The target is the RiboL-PSP-HEPN domain-containing protein from Enterobacterales.

Target sequence: MDIDTLGGQELRDKIFAGLKIYEGKPFIERFGLFMGKAQLLEFGLKKILVSFPGYNLDEEKLERLTLGQTRVELKKLGLRTDYNAYLKSFKDQRNTMAHEFLANFAVTQQLLDGAALIRTFERELDHACYAVEQLIILFDFINGAGDVTAWLEPTAP

Starting binder sequence: NLRSWILWQVLDEFSFQMDILIEKFIALVKRHKRRHHHHHDHHDDDDDDDEEFREEMREFMRRIEPIMREKEEILEIIEEDEREERR

Modelled complex:
């Protein structure tokens, strides 16, 4: 498959198919699915990292890398600018979800005037789910080339 | 193409992040105004509430500025790509 000629409609169809796992689920279950998918993405990125010829990091250090640190290591190897930019945005989003998101949601539910903000939290989670599913689908497309150089930024002439 | 798709998705994500921050900040402003309406509490507690609000305003500004910068950087990449395609 030529990843640079993929049609936008085909990509949208795959994303919406991937989002079906979230349909009809309560907030806490969708949050758990998101966190699990973020871990899956992180695992996949570490696999790409060690597939580069000459990359050498011991197993314990590799396992300890955060998503953000994994992105930095990939950037050092020349990760394509488009995917790197999306990972950078996603890393911040994932960190927000991991630290205070559920606590802030729970506090907001106790507020008499919190209903509009609750809808904001719902939209925030939905967008995070969209982002992680898209990054996984894009990972599969780029990885489907069968050559780790598909991950690299092309050199300028 | 895939690169263009990805870069536009990044712009959309940053735009969404800005919208979320603005919505949450507006909720903070509204809550702060309600507290000032109910200030009949004779203590310096209102000064602590004002300082807390100012700290949240500073935090909002701290978060919004990098997002605006990142959006500009992505737009520059898109514009450069479009120039290269026209060659």
């Amino acid at each position: 498959m030529d990843i640079d000629t993929l049609g936008g409609q085909e990509l949208r169809d795959k994303i919406f198919a991937g989002l079906k796992i979230y349909e009809g689920k309560p907030f806490i279950e969708r949050f758990g699915l998101f966190m699990g998918k973020a871990q899956l993405l992180e695992f996949g990125l570490k696999k790409i990292l060690v597939s580069f010829p000459g990359y050498n990091l011991d197993e314990e250090k590799l396992e300890r890398l955060t998503l953000g640190q994994t992105r930095v290591e990939l950037k050092k190897l020349g990760l394509r600018t488009d995917y790197n930019a999306y990972l950078k945005s996603f890393k911040d989003q994932r960190n927000t979800m991991a630290h205070e998101f559920l606590a802030n949601f729970a506090v907001t539910q106790q507020l008499l005037d919190g209903a509009a903000l609750i809808r904001t939290f719902e939209r925030e989670l939905d967008h995070a789910c969209y982002a992680v599913e898209q990054l996984i689908i894009l990972f599969d497309f780029i990885n489907g080339a069968g050559d780790v150089t598909a991950w690299l930024e092309p050199t300028a002439p | 193409n895939l690169r263009s798709w990805i870069l536009w998705q990044v712009l959309d994500e940053f735009s969404f992040q800005m919208d979320i921050l603005i919505e949450k900040f507006i909720a903070l402003v509204k809550r702060h105004k309600r507290r000032h309406h109910h200030h009949h509490d004779h203590h310096d507690d209102d000064d602590d509430d004002d300082e807390e609000f100012r700290e949240e305003m500073r935090e909002f500004m701290r978060r919004i500025e990098p997002i605006m910068r990142e959006k500009e950087e992505i737009l520059e990449i898109i514009e450069e790509d479009e120039r290269e395609e026209r060659r």

Every structure and every binding outcome described here was computed, not measured, and any of them could be wrong.

Trial 1: Lys24 to Leu

The mutation was Lys24 to Leu, in the binder's first helix. It seems to hurt binding, by the prediction, and was not kept. In the starting design, Lys24 lay against the target's Thr120 and formed a salt bridge with its Glu124. Leu24 had only a slight contact with the target's Leu117. The likely reason is charge: leucine cannot pair with an acidic residue.

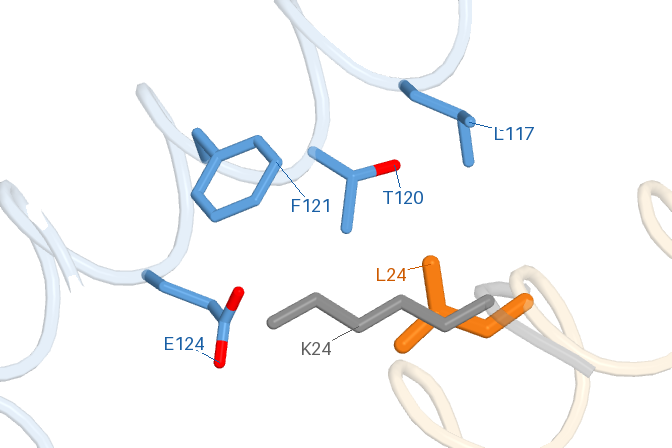
Lys24 to Leu on the binder, with the old side chain in gray, the new one in orange and the target's Leu117, Thr120, Phe121 and Glu124 in blue. Here and below, any dashes link polar atoms that lie close in one sampled model; the discussion ignores those that don't recur across predictions.

Trial 2: Glu13 to Lys, Ile20 to Trp, Arg34 to Phe

Three mutations in the first helix were made together: Glu13 to Lys, Ile20 to Trp and Arg34 to Phe. With them, predicted binding came out much weaker than for the running best, which stayed the starting design. Before the change, Glu13 lay against the target's Tyr86, Ile20 against Thr120 and Glu124, and Arg34 paired with Asp113. The modelled complex was too uncertain to show what replaced these contacts. Phenylalanine cannot form the salt bridge to Asp113, but the trial does not show which mutation did the harm.

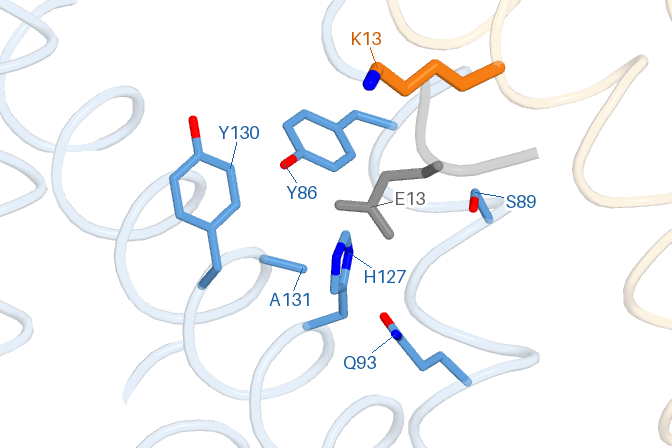
Glu13 to Lys, laid onto the earlier design's pose, near the target's Tyr86, Ser89, Gln93, His127, Tyr130 and Ala131.

Trial 3: Glu13 to Leu, Phe16 to Ser, Ile20 to Leu

This trial combined Glu13 to Leu, Phe16 to Ser and Ile20 to Leu, all in the first helix. Together they may render the binder far less potent than the running best, according to the prediction, and they were dropped. Leu13 still touched the target's Tyr86. Phe16 had covered Arg123, Glu124 and His127, whereas Ser16 reached only His127. Leu20 kept Glu124 but lost Thr120. The binder's Glu23 also lost its hydrogen bond to Thr120. Serine's small size probably explains the lost contacts at position 16, though the outcome belongs to the three mutations jointly.

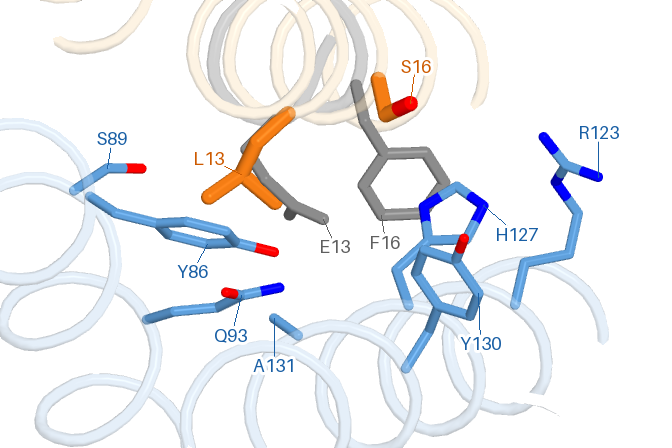
Glu13 to Leu and Phe16 to Ser, near the target's Tyr86, Ser89, Gln93, Arg123, His127, Tyr130 and Ala131.

Trial 4: Phe16 to Glu

Phe16 to Glu was tried alone. The mutation seems to hurt binding, as predicted, and the starting design remained the running best. Glu16 formed a salt bridge with the target's Arg123 and still touched His127, but the contact with Glu124 was gone. Farther along the helix, Ile6 and Gln9 both lost their contacts with Tyr86. The new salt bridge apparently did not make up for the broad aromatic ring, perhaps because the acidic side chain also sits near the target's Glu124.

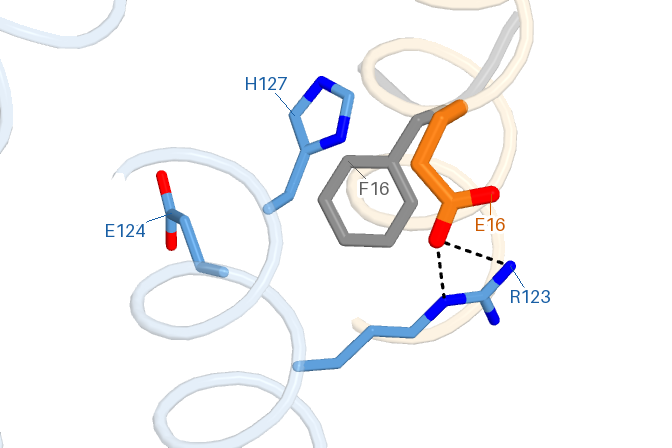
Phe16 to Glu, near the target's Arg123, Glu124 and His127.

Trial 5: Trp5 to Tyr, Val10 to Thr, Ala27 to Ile

Three mutations in the first helix were combined: Trp5 to Tyr, Val10 to Thr and Ala27 to Ile. With them, predicted binding came out stronger than for the running best, so all three were carried forward. Trp5 had touched the target's Gly8, Leu11 and Arg12; Tyr5 rested on Leu11 and Gln134 and kept the hydrogen bond to Gln134. Thr10 held Val10's contacts with Ala85 and Tyr86, and its side chain added a hydrogen bond to the backbone of Tyr86. Ile27 lay against Ala116 and Leu117, where Ala27 had made only slight contact. A larger nonpolar side chain suits that greasy patch, but the gain cannot be divided among the three.

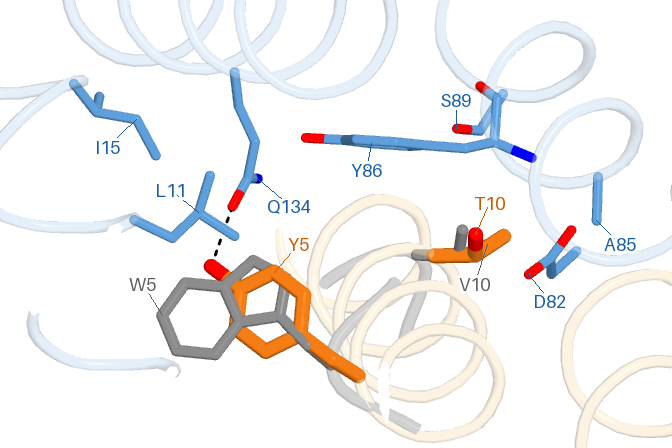
Trp5 to Tyr and Val10 to Thr, near the target's Leu11, Ile15, Asp82, Ala85, Tyr86, Ser89 and Gln134.

Trial 6: Arg31 to Thr

The mutation was Arg31 to Thr, in the first helix. It may render the binder about as potent as the running best, by the prediction, and was not carried forward. Arg31 had made only marginal contact with the target's Asp113, and Thr31 made no lasting contact at all. With so little to lose, a neutral result is unsurprising.

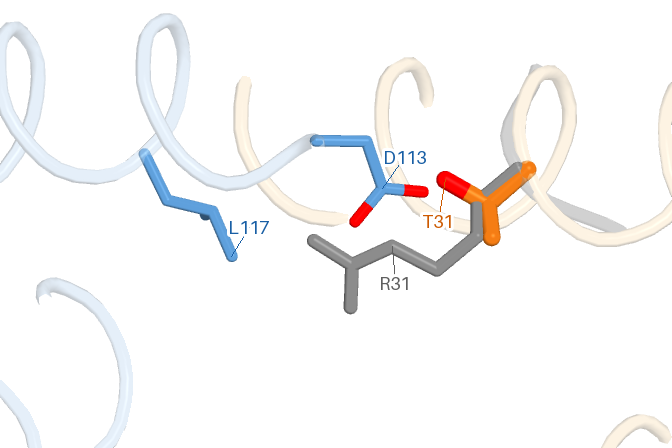
Arg31 to Thr, near the target's Asp113 and Leu117.

Trial 7: His36 to Lys

The mutation was His36 to Lys, toward the end of the first helix. It seems not to matter for predicted binding, and the running best was unchanged. Neither His36 nor Lys36 held a stable contact with the target. Small shifts appeared at Glu13 and Phe16, but a residue that does not touch the target has little direct means of affecting binding.

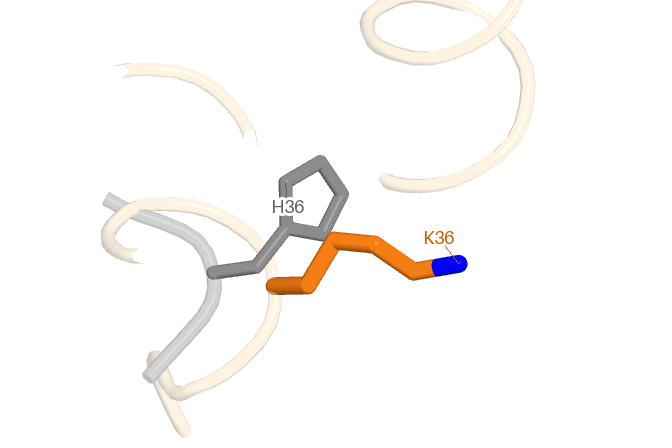
His36 to Lys, with no target residue close enough to be drawn.

Trial 8: Arg3 to Tyr, Phe16 to Tyr, Glu23 to Met

Arg3 to Tyr, Phe16 to Tyr and Glu23 to Met were made together in the first helix. With them, predicted binding came out much weaker than for the running best, and none was kept. In the running best, Arg3 lay against the target's Asp82 and paired with Glu153, Phe16 covered Glu124 and His127, and Glu23 paired with Arg123 and hydrogen-bonded to Thr120. The variant's pose was too unreliable to read. Two of the mutations removed charges that had formed salt bridges, a plausible cause, but the share of each is unknown.

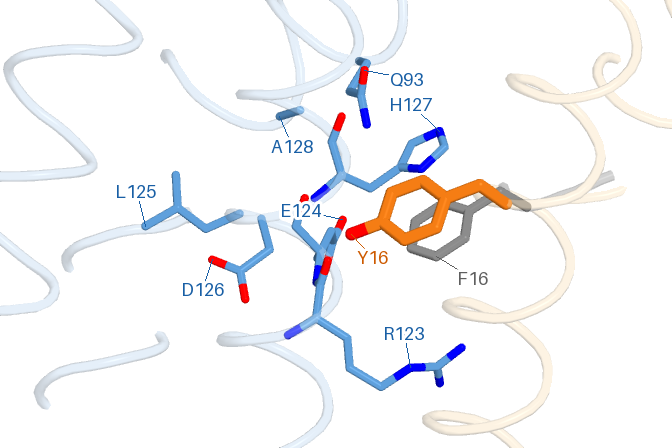
Phe16 to Tyr, laid onto the earlier design's pose, near the target's Gln93, Arg123, Glu124, Leu125, Asp126, His127 and Ala128.

Trial 9: Ile6 to Met, Phe16 to Lys, Ile77 to Met

This trial joined Ile6 to Met and Phe16 to Lys, in the first helix, with Ile77 to Met in the second. The set may render the binder far less potent than the running best, by the prediction, and was discarded. Ile6 had rested on the target's Asp82, Tyr86 and Leu138, and Phe16 on Glu124 and His127, while Ile77 had only brushed Thr81. No dependable pose was obtained for the variant. Lysine lacks the aromatic ring of Phe16, which may have contributed, but nothing here separates the three.

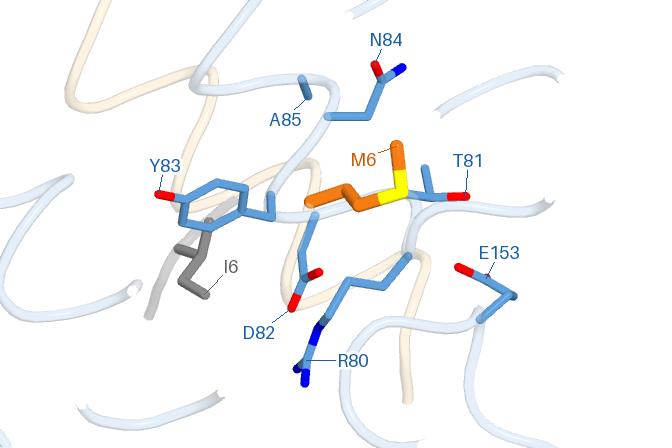
Ile6 to Met, laid onto the earlier design's pose, near the target's Arg80, Thr81, Asp82, Tyr83, Asn84, Ala85 and Glu153.

Trial 10: Glu23 to Leu, Glu73 to Ala, Ile77 to Arg

Glu23 to Leu, in the first helix, was combined with Glu73 to Ala and Ile77 to Arg, in the second. The combination seems to hurt predicted binding, and it was not carried forward. Glu23 had a salt bridge with the target's Arg123 and a hydrogen bond to Thr120; Leu23 only grazed both residues. Positions 73 and 77 had made slight contacts at most, before and after. The loss of charge at position 23 is therefore the likeliest reason, though it was not tested alone.

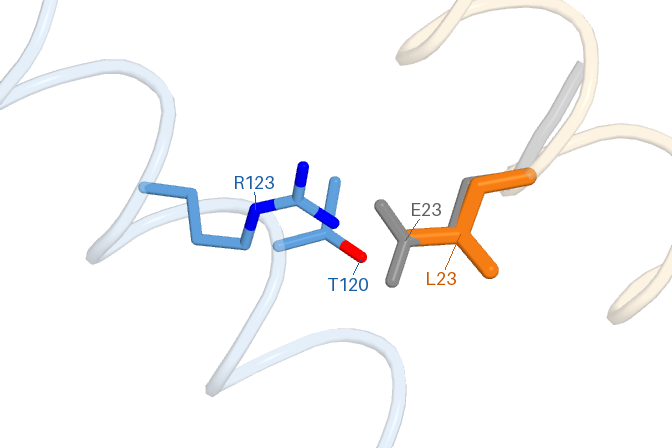
Glu23 to Leu, near the target's Thr120 and Arg123.

Trial 11: Tyr5 to Ile, Gln17 to Phe, Lys24 to Glu

Three first-helix mutations were made together: Tyr5 to Ile, Gln17 to Phe and Lys24 to Glu. With them, predicted binding came out much weaker than for the running best, which was retained. Tyr5 and Gln17 had hydrogen-bonded to the target's Gln134 and the backbone of Ser89, and Lys24 had paired with Glu124. The new complex could not be placed with confidence. Glu24 would probably repel Glu124 where lysine attracted it, but the blame cannot be assigned to one mutation.

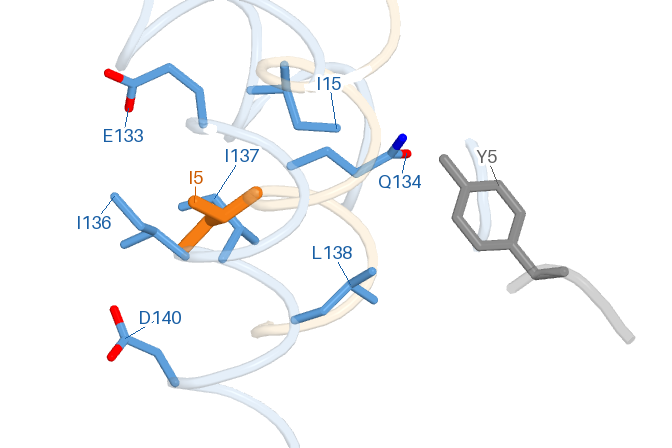
Tyr5 to Ile, laid onto the earlier design's pose, near the target's Ile15, Glu133, Gln134, Ile136, Ile137, Leu138 and Asp140.

Trial 12: Gln9 to Glu

Gln9 to Glu was tried alone in the first helix. It may render the binder about as potent as the running best, by the prediction, and was set aside. Glu9 kept the hydrogen bond to the target's Gln134 and added a salt bridge with Arg12. Meanwhile Ile6 lost its contact with Tyr86, and Glu13 exchanged Ser89 for His127. These losses may have offset the new charge pair.

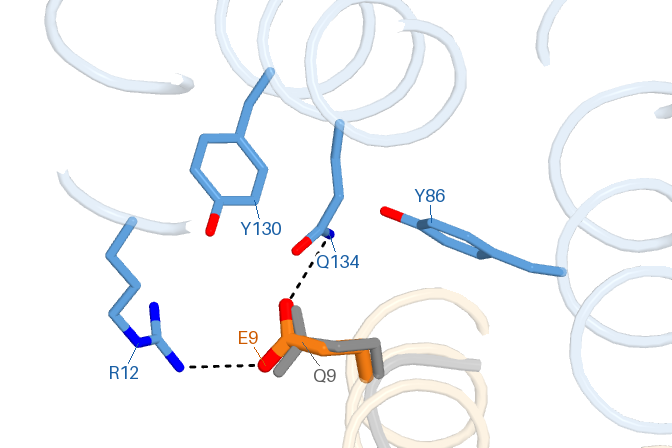
Gln9 to Glu, near the target's Arg12, Tyr86, Tyr130 and Gln134.

Trial 13: Leu7 to Ile, Gln9 to Val, Glu73 to Asp

Leu7 to Ile and Gln9 to Val, in the first helix, were combined with Glu73 to Asp in the second. Together they seem to hurt predicted binding badly, and none was kept. Ile7 made only a slight contact with the target's Asp82, where Leu7 had rested firmly. Val9 touched Tyr86 and Gln134 but, being nonpolar, could not keep the hydrogen bond to Gln134. Thr10 also lost its bond to the backbone of Tyr86. These changes do not fully explain so large a drop.

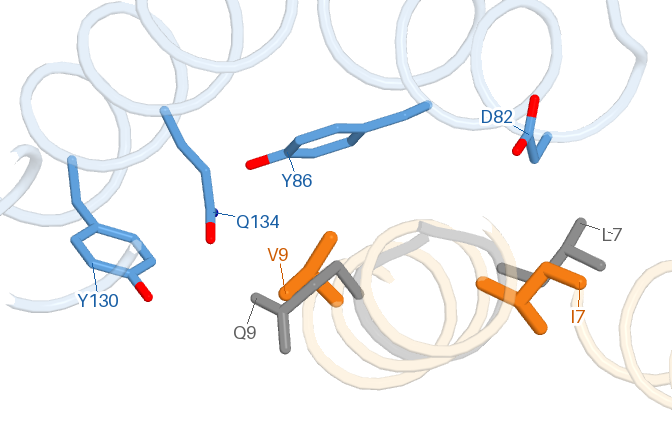
Leu7 to Ile and Gln9 to Val, near the target's Asp82, Tyr86, Tyr130 and Gln134.

Trial 14: Leu2 to Tyr, Ile6 to Pro, Phe16 to His

The first-helix mutations Leu2 to Tyr, Ile6 to Pro and Phe16 to His were made together. With them, predicted binding came out much weaker than for the running best, which stood. Leu2 had rested on the target's Phe141, Ile6 on Asp82, Tyr86 and Leu138, and Phe16 on Glu124 and His127. The variant gave no trustworthy pose. Proline tends to disrupt helices, so Ile6 to Pro is a reasonable suspect, but it was never isolated.

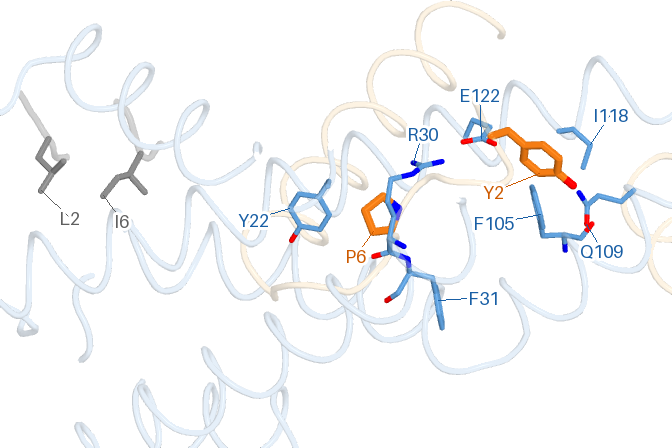
Leu2 to Tyr and Ile6 to Pro, laid onto the earlier design's pose, near the target's Tyr22, Arg30, Phe31, Phe105, Gln109, Ile118 and Glu122.

Trial 15: Glu70 to Asp

The mutation was Glu70 to Asp, in the second helix. It may render the binder about as potent as the running best, by the prediction, and was not carried forward. Both side chains formed a salt bridge with the target's Lys88, although Asp70 also came near the like-charged Asp92. Keeping the negative charge probably kept the main interaction.

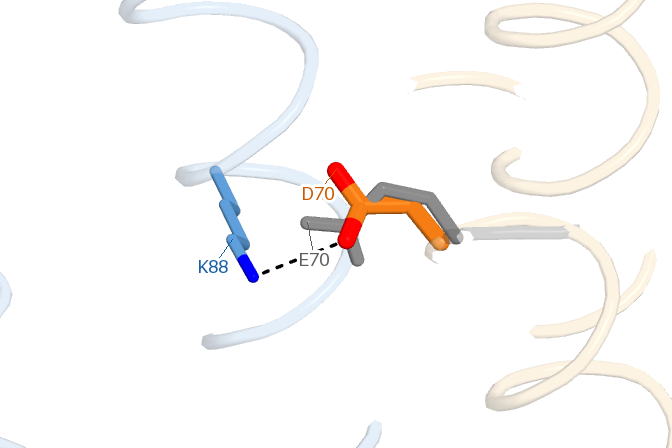
Glu70 to Asp, near the target's Lys88.

Trial 16: Glu13 to Ser

Glu13 to Ser was tried alone in the first helix. The mutation seems to help binding, as predicted, and it was carried forward. Glu13 had touched the target's Tyr86 and Ser89 and hydrogen-bonded to Gln93 and His127. Ser13 kept the bond to Gln93, gained one to Ser89 and gave up the others. Nearby, Gln9 gained a hydrogen bond to Tyr130, and Phe16 a contact with Arg123. A small, uncharged polar side chain may simply fit better among these polar neighbors.

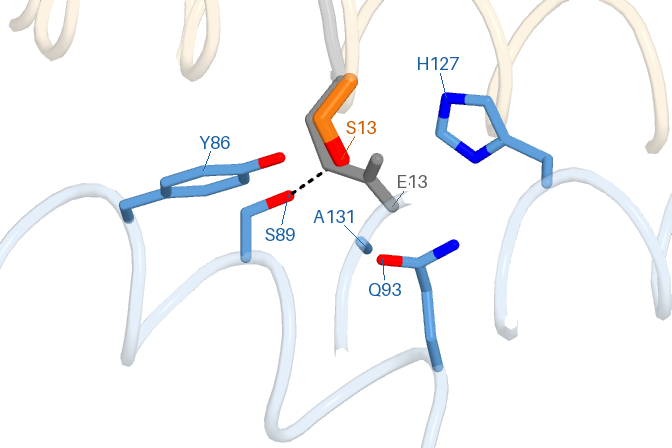
Glu13 to Ser, near the target's Tyr86, Ser89, Gln93, His127 and Ala131.

The final design

The overall best was the design from trial 16, predicted to bind better than the start. It carries Trp5 to Tyr, Val10 to Thr, Glu13 to Ser and Ala27 to Ile.

Final binder sequence: NLRSYILWQTLDSFSFQMDILIEKFIILVKRHKRRHHHHHDHHDDDDDDDEEFREEMREFMRRIEPIMREKEEILEIIEEDEREERR

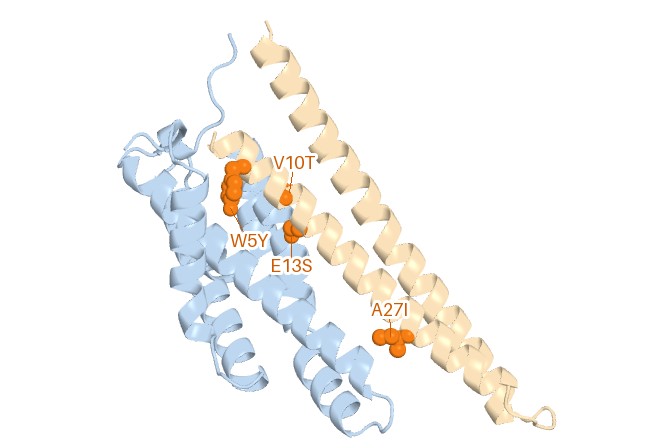
The whole final complex, with the target in pale blue, the binder in pale orange and the side chains that differ from the start as orange spheres.

What this target wants from a binder

The predictions favor a first helix that carries most of the interface, with polar, nonpolar and charged side chains each in their place. Position 16 favors phenylalanine against the target's Arg123, Glu124 and His127: glutamate alone was worse, and serine, tyrosine, lysine and histidine all appeared in losing combinations. Position 24 favors lysine, which pairs with Glu124; leucine alone was worse.

Position 13 favors a small polar residue, since serine alone improved on glutamate. Tyrosine at 5, threonine at 10 and isoleucine at 27 arrived together in a better design, so their separate worth is unknown. Position 9 tolerates either glutamine or glutamate, and position 70 either acidic residue facing Lys88.

More tentatively, the predictions favor keeping Glu23 opposite Arg123, Arg3 near Asp82 and Glu153, Arg34 opposite Asp113, and the nonpolar residues at 2, 6, 7 and 20. Changes there lost only in company with others. Positions 31 and 36 had little effect in the single changes tried. The main things to avoid are giving up the aromatic ring at 16, removing the positive charge at 24, and changing several contact residues at once, which often left no dependable pose and no clear lesson.